The target was C.ClaIP, from Bacillales.

Target sequence: MIIRSMKNDNDVILTQEIKRIEFQKAFGKNIKRLRQQQELTQDRLGYLAELDRSYIGGIERGERNVCLSNIKRIADALKVSVNDLFNFKEATTYEELCTND

Starting antibody Fv, numbered sequentially along each chain: VH: QVQLQESGPGLVKPSETLSLTCTVSGGSISSSRRSWGWIRQPPGKGLEWIGSIFSSGSTSYNPSLKSRVTISVDTSKNQFSLKMNSMTAADTAVYYCARIIFAARSGGGGSIVATVPYWGQGTLVTVSS VL: QSALTQPPSVSGAPGQRVAISCTGSSASSAMSSSVHWYQQLPRTAPKLLIYGDNKRKSGVPDRFSGSQSGTSASLVITGLQPEDEADYFCQSWDNTLSEAVFGTGTKVTVL

Modelled complex:
């Protein structure tokens, strides 16, 4: 039996975390775009989705891992399909590396 | 406005475990975008990354230290911590907690980029021998 | 093992230009990632000065600039001031070793 060297765990872990962060940022930007296209405030979207305005703000900034039930609430509140919430390109970007975000 | 402050004992006996805590103020440690880490500097020498932790609980460690390092987070106290087993005189250093940003390099085949925009004040840990 | 090598020291008179090199070893993949620079004043923590090869962090004077080419990166200080006397470290991510790597450090002395 030949034992092969294992890929370094850091590559796997960091790649997965970076992808998660970028996906959440792209999702949040698309929520914001859809909300603004309907001329809704974060307050109004929160009211329609039965979610706090601060929670909506966190989603739009990519700071929340949104559960499926809340994704559905947002889609219903925006009167779009769940698919429409995911209609964005996953942009892997070399963003601000020292930002306060 | 994020500020970081290390706390813990300044003296550790050989073979014992170092335990340090970093208190974060001016921002939440539980943001899913943020990662936090530890970096050390032996007196008069260079800097060495120890490891990092994400809000997900995922950790990334310096391969040369991984077997004796544990980094954890306590969201209720807005703190993260370092435990390092089997301390020796070679581990005498100033220990910094830090905010670390990981990103993928655009157009670089997904190469990882890491920056350290915020550092704690540092705490000297001496391992007496 | 991969290392980022810097000259141990450089010096210049006030107003002069100094340059600090940061060179990866022939086997290093640290220079395949972006290079960042930190200033460490005596008895203080390092602070980020230049990131992404050439971008200045907010509040950093424009007399500091960075560049990267091939296996080497450079930090340049023009108009050297007495307060620039510090240790300077480059830093990158080594994609082969999967770890953050700091340069060996350069002490800048203002004559």
């Amino acid at each position: 039996m030949i034992i092969r060297s294992m890929k370094n765990d850091n590559d796997v872990i960091l790649t997965q975390e970076i992808k998660r962060i970028e996906f959440q940022k792209a999702f949040g930007k698309n929520i914001k775009r859809l909300r603004q296209q309907q001329e809704l405030t974060q307050d109004r979207l929160g009211y329609l989705a039965e979610l706090d305005r601060s929670y909506i703000g966190g989603i739009e900034r990519g700071e929340r891992n949104v559960c499926l039930s809340n994704i559905k609430r947002i889609a219903d509140a925006l009167k779009v399909s769940v698919n429409d919430l995911f209609n964005f390109k996953e942009a892997t970007t070399y963003e601000e590396l020292c930002t306060n975000d | 406005q994020v500020q970081l402050q290390e706390s813990g004992p300044g003296l550790v006996k050989p073979s014992e475990t170092l335990s340090l805590t970093c208190t974060v103020s001016g921002g939440s440690i539980s943001s899913s975008r943020r990662s936090w880490g530890w970096i050390r500097q032996p007196p008069g020498k260079g800097l060495e990354w120890i490891g990092s932790i994400f809000s997900s609980g995922s950790t990334s460690y310096n391969p040369s230290l991984k077997s004796r390092v544990t980094i954890s987070v306590d969201t209720s106290k807005n703190q993260f911590s370092l435990k390092m087993n089997s301390m020796t005189a070679a581990d005498t250093a100033v220990y910094y907690c830090a905010r670390i940003i990981f990103a993928a390099r655009s157009g670089g085949g997904g190469s990882i980029v890491a920056t350290v925009p915020y550092w704690g004040q540092g705490t000297l840990v001496t391992v007496s021998s | 093992q991969s290392a980022l090598t810097q000259p141990p020291s450089v010096s210049g008179a006030p107003g002069q230009r100094v340059a600090i090199s940061c060179t990866g070893s022939s086997a290093s993949s640290a220079m395949s990632s972006s290079v960042h620079w930190y200033q460490q004043l005596p008895r203080t923590a390092p602070k980020l000065l230049i990131y992404g090869d050439n971008k200045r962090k907010s509040g950093v004077p424009d007399r500091f600039s960075g560049s990267q080419s091939g296996t080497s990166a450079s930090l340049v200080i023009t108009g050297l001031q007495p307060e620039d006397e510090a240790d300077y470290f480059c830093q990158s991510w080594d994609n082969t070793l999967s770890e953050a790597v700091f340069g060996t450090g350069t002490k800048v002395t203002v004559l």

All structures and binding effects described here, however plausible, were computed rather than measured.

## Round 1: V113L

Heavy-chain Val113, in CDR-H3, rested against target Tyr94 and Leu97. The V113L mutation was predicted to impair binding, so the starting design remained the parent, the best design so far. The mutant could not be placed reliably on the target, leaving no contacts to explain the result.

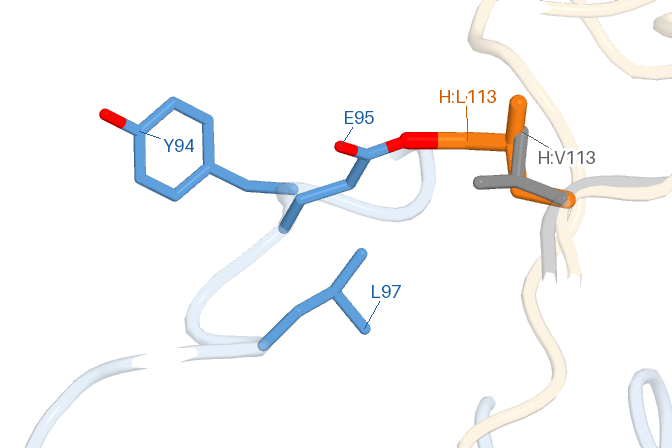
Heavy-chain V113L beside target Tyr94, Glu95 and Leu97, with the old side chain gray, the new one orange and target residues blue. Here and below, any dashes link polar atoms that lie close in one sampled model; some don't hold up in repeat predictions, and the text doesn't count them.

## Round 2: S31N

S31N changed a heavy-chain CDR-H1 serine that only grazed target Glu63. The mutant scored above the parent and replaced it. Asn31 hydrogen-bonded to Glu63 and packed against it, while light-chain Leu48 picked up target Cys98. The amide probably had the reach and geometry to donate a hydrogen bond to the carboxylate.

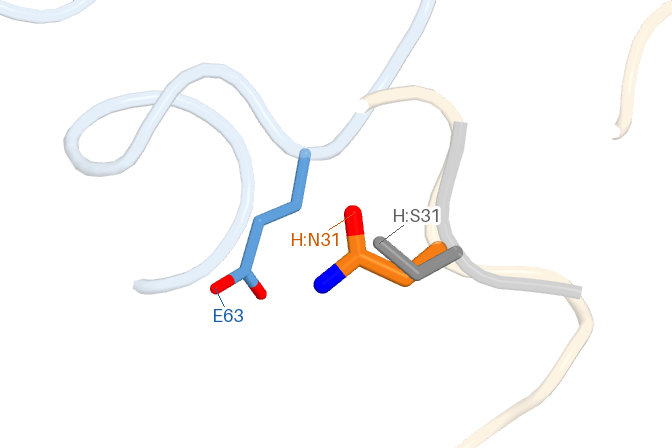
Heavy-chain S31N with target Glu63.

## Round 3: N31Q, S32L and I101D

Heavy-chain N31Q, S32L and I101D came together. Asn31 had held target Glu63, Ser32 had hydrogen-bonded to target Arg20, Gln24 and the Glu63 backbone, and Ile101 had touched target Leu97.

The predicted effect was negative, and the parent stayed. Gln31 bonded to target Arg64 instead, Leu32 lost the serine's hydrogen bonds, and Asp101 made little contact. Disruption around Glu63 may have been responsible, as may a new negative charge near target Glu96.

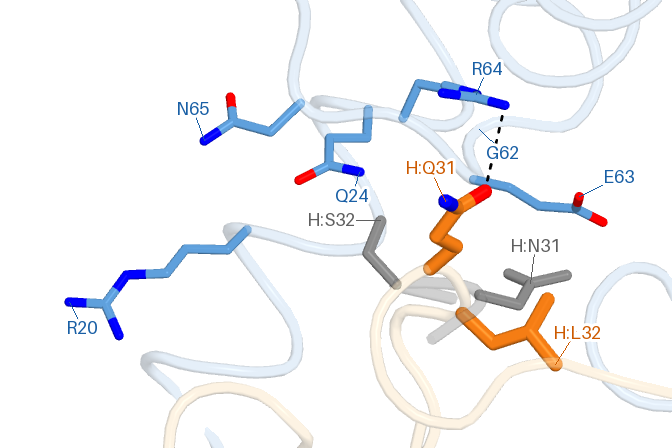
Heavy-chain S32L and N31Q with target Arg20, Gln24, Glu63 and Arg64.

## Round 4: S106Q

Heavy-chain Ser106, in CDR-H3, had only brushed target Thr92. S106Q scored about level with the parent and was not kept. Glutamine made the same marginal contact, suggesting that this position contributed little.

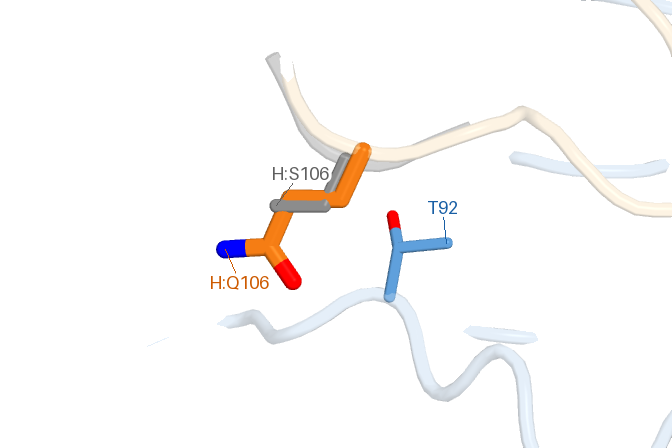
Heavy-chain S106Q near target Thr92.

## Round 5: N31G, S60L and K57D

Heavy-chain N31G and S60L were combined with light-chain K57D. Asn31 had engaged target Glu63, Ser60 had bonded to target Asn10 and touched Leu14, and Lys57 had lain against target Cys98.

The variant underperformed badly in silico and was dropped. Gly31 hardly reached Glu63 and Asp57 had no lasting contact, although Leu60 packed against target Asn10, Ile13 and Leu14. Given round 2, losing the amide probably hurt, but the individual effects were not separated.

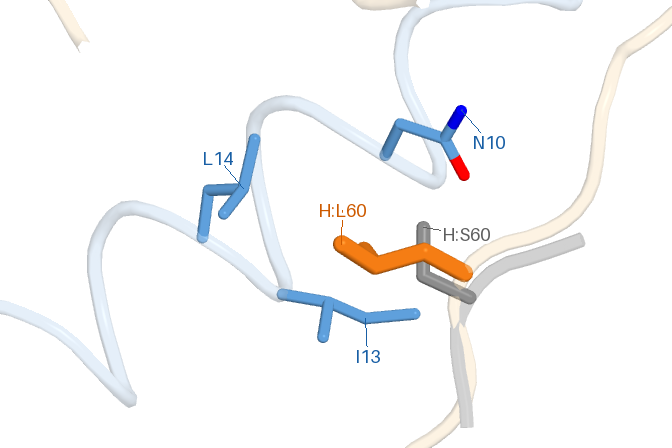
Heavy-chain S60L with target Asn10, Ile13 and Leu14.

## Round 6: S32M and N95S

Heavy-chain S32M replaced the serine bonded to target Arg20, Gln24 and Glu63, while light-chain N95S replaced a CDR-L3 asparagine that skimmed target Asp11.

By the model, this pair was more likely to bind, and it became the parent. Met32 gave up the side-chain hydrogen bonds but kept its backbone bonds to Arg20 and Glu63, and packed against the latter. Ser95 and light-chain Trp93 both gained hydrogen bonds to Asp11, while heavy-chain Lys66 lost a salt bridge to target Asp9. Either the flexible methionine's packing or the closer fit around Asp11 could have explained the gain.

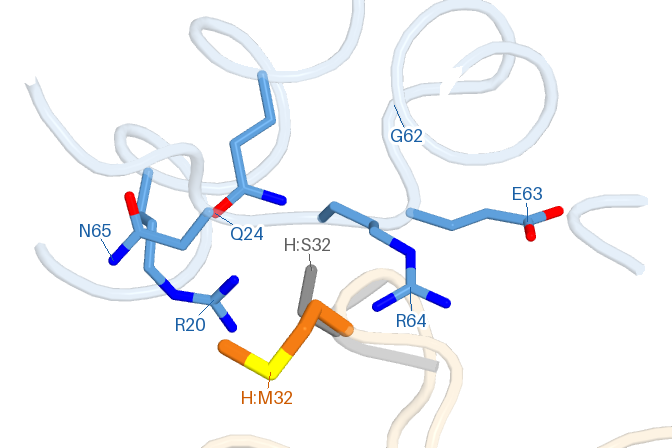
Heavy-chain S32M with target Arg20, Gln24 and Glu63.

## Round 7: K57Y and W93T

Light-chain K57Y and W93T altered the lysine touching target Cys98 and the tryptophan covering target Asn10, Asp11 and Leu14. The variant scored far below the parent and was discarded. No reliable binding pose emerged, so contacts could not explain the drop. Plausibly, a small threonine could not replace the broad indole ring, though Tyr57 may also have contributed.

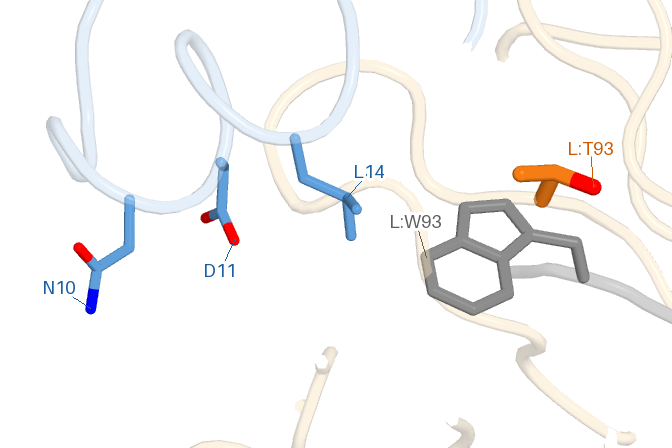
Light-chain W93T with target Asn10, Asp11 and Leu14.

## Round 8: F54R, P117I and G52M

Heavy-chain F54R and P117I accompanied light-chain G52M. Phe54, in CDR-H2, had covered Leu14, Glu17 and Ile21 on a target helix. Pro117 had lightly touched target Cys98, and Gly52 had no steady partner.

These mutations were predicted to impair binding severely, and none was kept. Arg54 formed a salt bridge with Glu17 but lost Ile21, Ile117 stayed peripheral, and Met52 reached target Tyr94. The antibody shifted, and heavy-chain Asn31 let go of target Glu63. A charge pair may have been a poor substitute for an aromatic ring on this largely hydrophobic helix face.

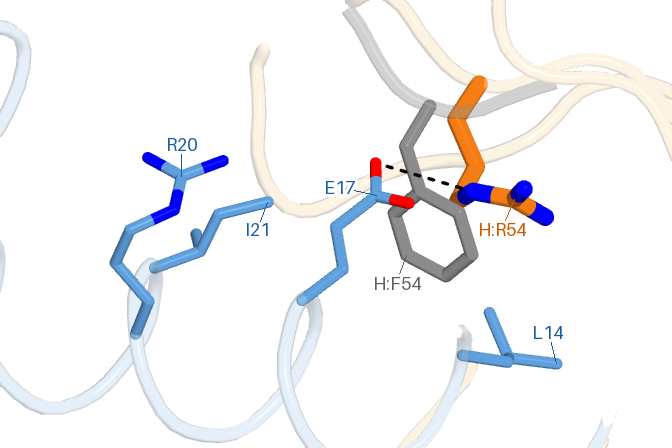
Heavy-chain F54R with target Leu14, Glu17, Arg20 and Ile21.

## Round 9: M32S, P117A and K57T

Heavy-chain M32S and P117A were tried with light-chain K57T. Met32 had packed against target Glu63, while Lys57 and, faintly, Pro117 had touched target Cys98.

The combination underperformed the parent in silico and was set aside. Ser32 recovered its earlier hydrogen bonds, but neither Ala117 nor Thr57 held a contact, and heavy-chain Val113 and Thr115 lost interactions with target Leu97. The restored bonds apparently did not offset the reduced packing.

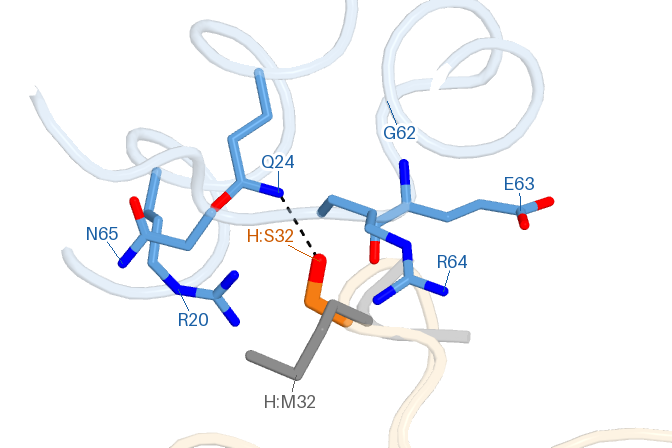
Heavy-chain M32S with target Arg20, Gln24 and Glu63.

## Round 10: S60V, A104L and S111T

The heavy chain received S60V, A104L and S111T. Ser60 had contacted target Asn10 and Leu14, Ala104 had touched target Ile18, and Ser111 had made no consistent contact.

The predicted effect was positive, and all three were carried forward. Val60 traded the Asn10 hydrogen bond for packing against target Asn10, Ile13 and Leu14. Leu104 reached target Lys19 as well as Ile18, and Thr111 stayed unengaged. Greater nonpolar coverage of the helix was a likely reason, although Leu60 had reached the same residues as Val60 without rescuing round 5.

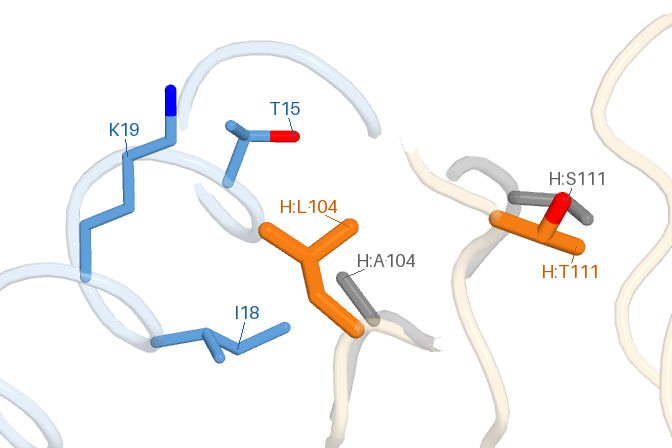
Heavy-chain A104L and S111T with target Thr15, Ile18 and Lys19.

## Round 11: S58W, R99S and I112R

Next came heavy-chain S58W, R99S and I112R. Ser58 had hydrogen-bonded to target Glu17, Arg99 had grazed target Thr99 and Asp101, and Ile112 had leaned on target Asp11 and Leu14.

The model found this variant less likely to bind, so the parent stood. Arg112 added a salt bridge to Asp11 and a hydrogen bond to target Thr15. Trp58 packed against target Ile13 and Glu17 without the serine's hydrogen bond, and Ser99 disengaged. Losses elsewhere, including heavy-chain Arg33's contact with target Ile21, may have outweighed the additions, but the contacts gave no clear explanation.

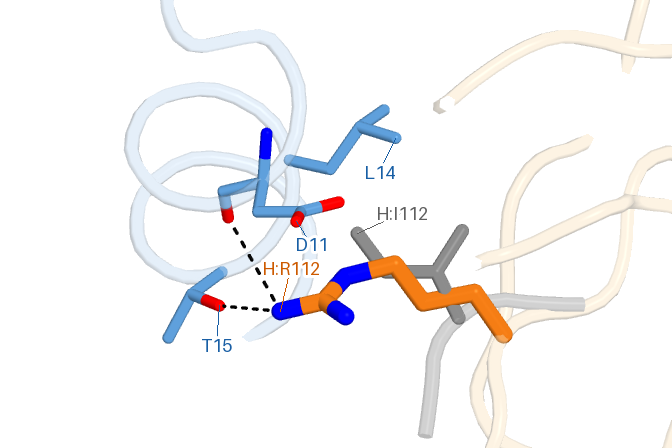
Heavy-chain I112R with target Asp11, Leu14 and Thr15.

## Round 12: N31G and T115V

Heavy-chain N31G and T115V removed the amide bonded to target Glu63 and the hydroxyl bonded to the backbone of target Leu97. The predicted effect was strongly negative, and both were dropped. Gly31 lost the target, neighboring Met32 lost its hold on target Arg20 and Glu63, and Val115 packed against target Cys98 instead. Glycine may have loosened CDR-H1, while valine, though shaped like threonine, could not supply its side-chain hydrogen bond.

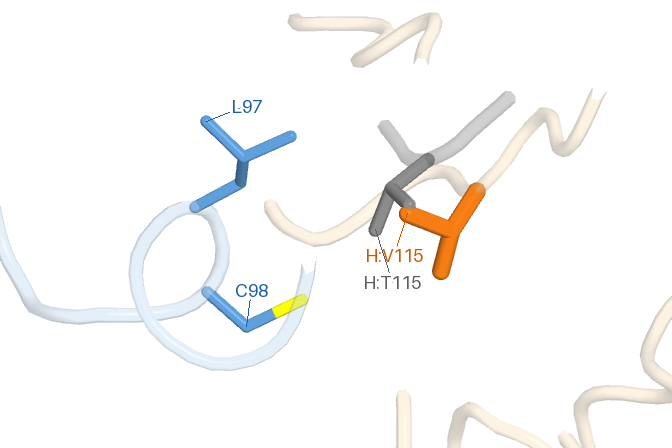
Heavy-chain T115V with target Leu97 and Cys98.

## Round 13: S58A, R105L and Y118F

This round combined heavy-chain S58A, R105L and Y118F. Ser58 had bonded to target Glu17, and Arg105 had brushed target Tyr94. Tyr118 had bonded to the target's Thr99 backbone and touched its Asn100 and Asp101.

Predicted binding was essentially unchanged, and the parent was retained. Ala58 still touched Glu17, Leu105 settled against Tyr94, and Phe118 kept only Asn100. Either the lost hydroxyls mattered little or the new packing compensated for them.

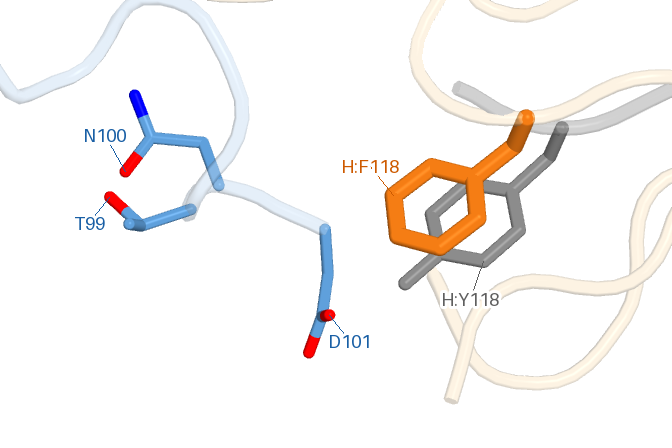
Heavy-chain Y118F with target Thr99, Asn100 and Asp101.

## Round 14: N31S and R33S

Heavy-chain N31S and R33S both fell in CDR-H1. Asn31 had held target Glu63, while Arg33 had stretched across target Ile21, Lys25, Gly62 and Glu63 and bonded to the Arg61 backbone.

The pair scored below the parent and was not adopted. Both serines made only glancing contacts, and heavy-chain Met32 lost its backbone hydrogen bonds. Undoing round 2 probably contributed, and arginine's long reach may have been useful despite the like charge of target Lys25.

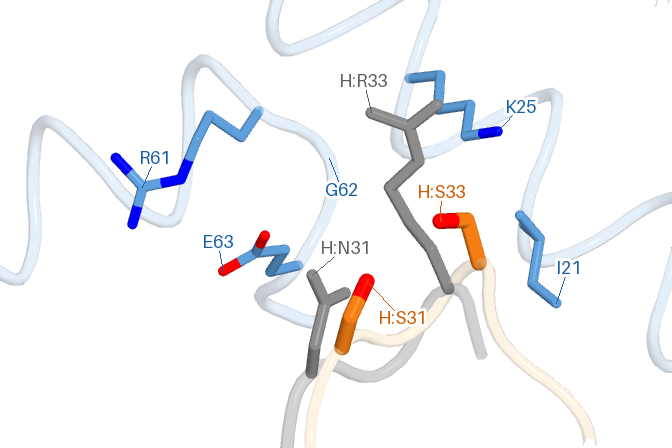
Heavy-chain R33S and N31S with target Ile21, Lys25, Arg61, Gly62 and Glu63.

## Round 15: I101S, V113T and Y118I

Heavy-chain I101S, V113T and Y118I all lay in CDR-H3. Ile101 had packed against target Leu97 and Cys98, Val113 against Leu97, and Tyr118 had contacted target Thr99 through Asp101.

The set was predicted to improve binding and was kept. Ser101 hydrogen-bonded to the backbone of target Glu96, Thr113 touched target Tyr94 and Leu97, and Ile118 retained target Asn100. Heavy-chain Arg34 gained a salt bridge to Glu96, and heavy-chain Arg99 bonded to that glutamate's backbone. A small, neutral residue at 101 may have let the target's acidic tail settle against these arginines, though no mutation was tested alone.

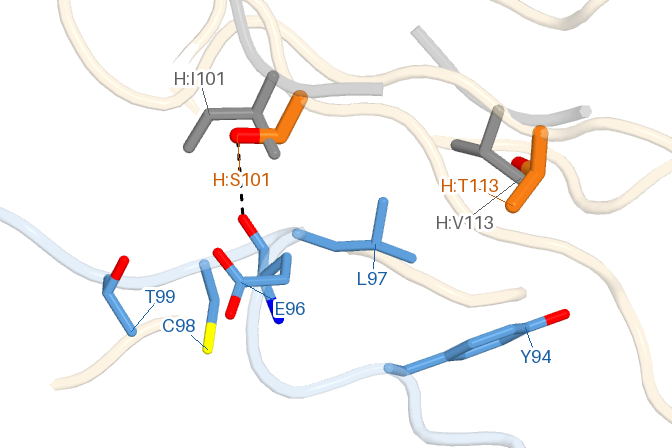
Heavy-chain I101S and V113T with target Tyr94, Glu96, Leu97 and Cys98.

## The resulting design

The round 15 design was the best overall and far outperformed the start in silico. It carried heavy-chain S31N, S32M, S60V, I101S, A104L, S111T, V113T and Y118I, plus light-chain N95S.

Final sequence: VH: QVQLQESGPGLVKPSETLSLTCTVSGGSISNMRRSWGWIRQPPGKGLEWIGSIFSSGSTVYNPSLKSRVTISVDTSKNQFSLKMNSMTAADTAVYYCARISFALRSGGGGTITATVPIWGQGTLVTVSS VL: QSALTQPPSVSGAPGQRVAISCTGSSASSAMSSSVHWYQQLPRTAPKLLIYGDNKRKSGVPDRFSGSQSGTSASLVITGLQPEDEADYFCQSWDSTLSEAVFGTGTKVTVL

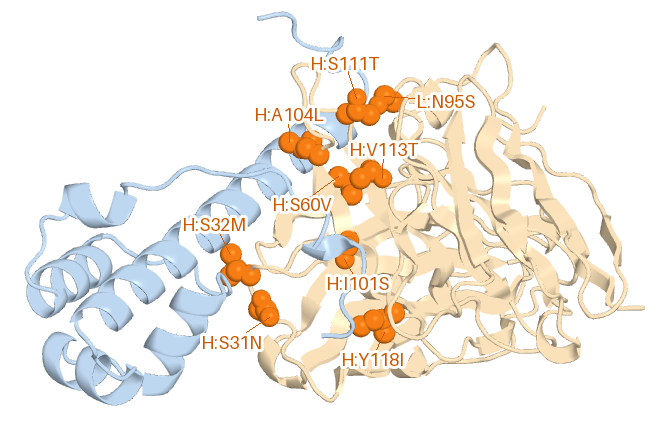
The final complex, with the target pale blue, the antibody pale orange and side chains that differ from the start as orange spheres.

## What the predictions favored

Along the target helix bearing Leu14, Ile18 and Ile21, the predictions favored aromatic and aliphatic cover from heavy-chain Phe54, Val60, Phe102, Leu104 and Ile112 and light-chain Trp93. Small hydrogen-bond donors, light-chain Ser95 and Ser98, suited target Asp11.

Around target Glu63, they favored heavy-chain Asn31 followed by the long side chains of Met32 and Arg33. S31N was the only gain isolated by a single mutation, although Asn31 kept just its packing in the final model.

At the target's acidic tail, they favored positive charge from heavy-chain Arg33, Arg34 and Arg99, with small hydroxyl-bearing residues at heavy-chain 101, 113 and 115 and light-chain Tyr51 against target Leu97 and Cys98.

Leucine at heavy-chain 113 was disfavored on its own. The other changes to avoid were inferred from combinations: replacing heavy-chain Asn31, especially with glycine, putting arginine at heavy-chain 54 or aspartate at 101, shortening heavy-chain Arg33, and replacing light-chain Lys57 or Trp93.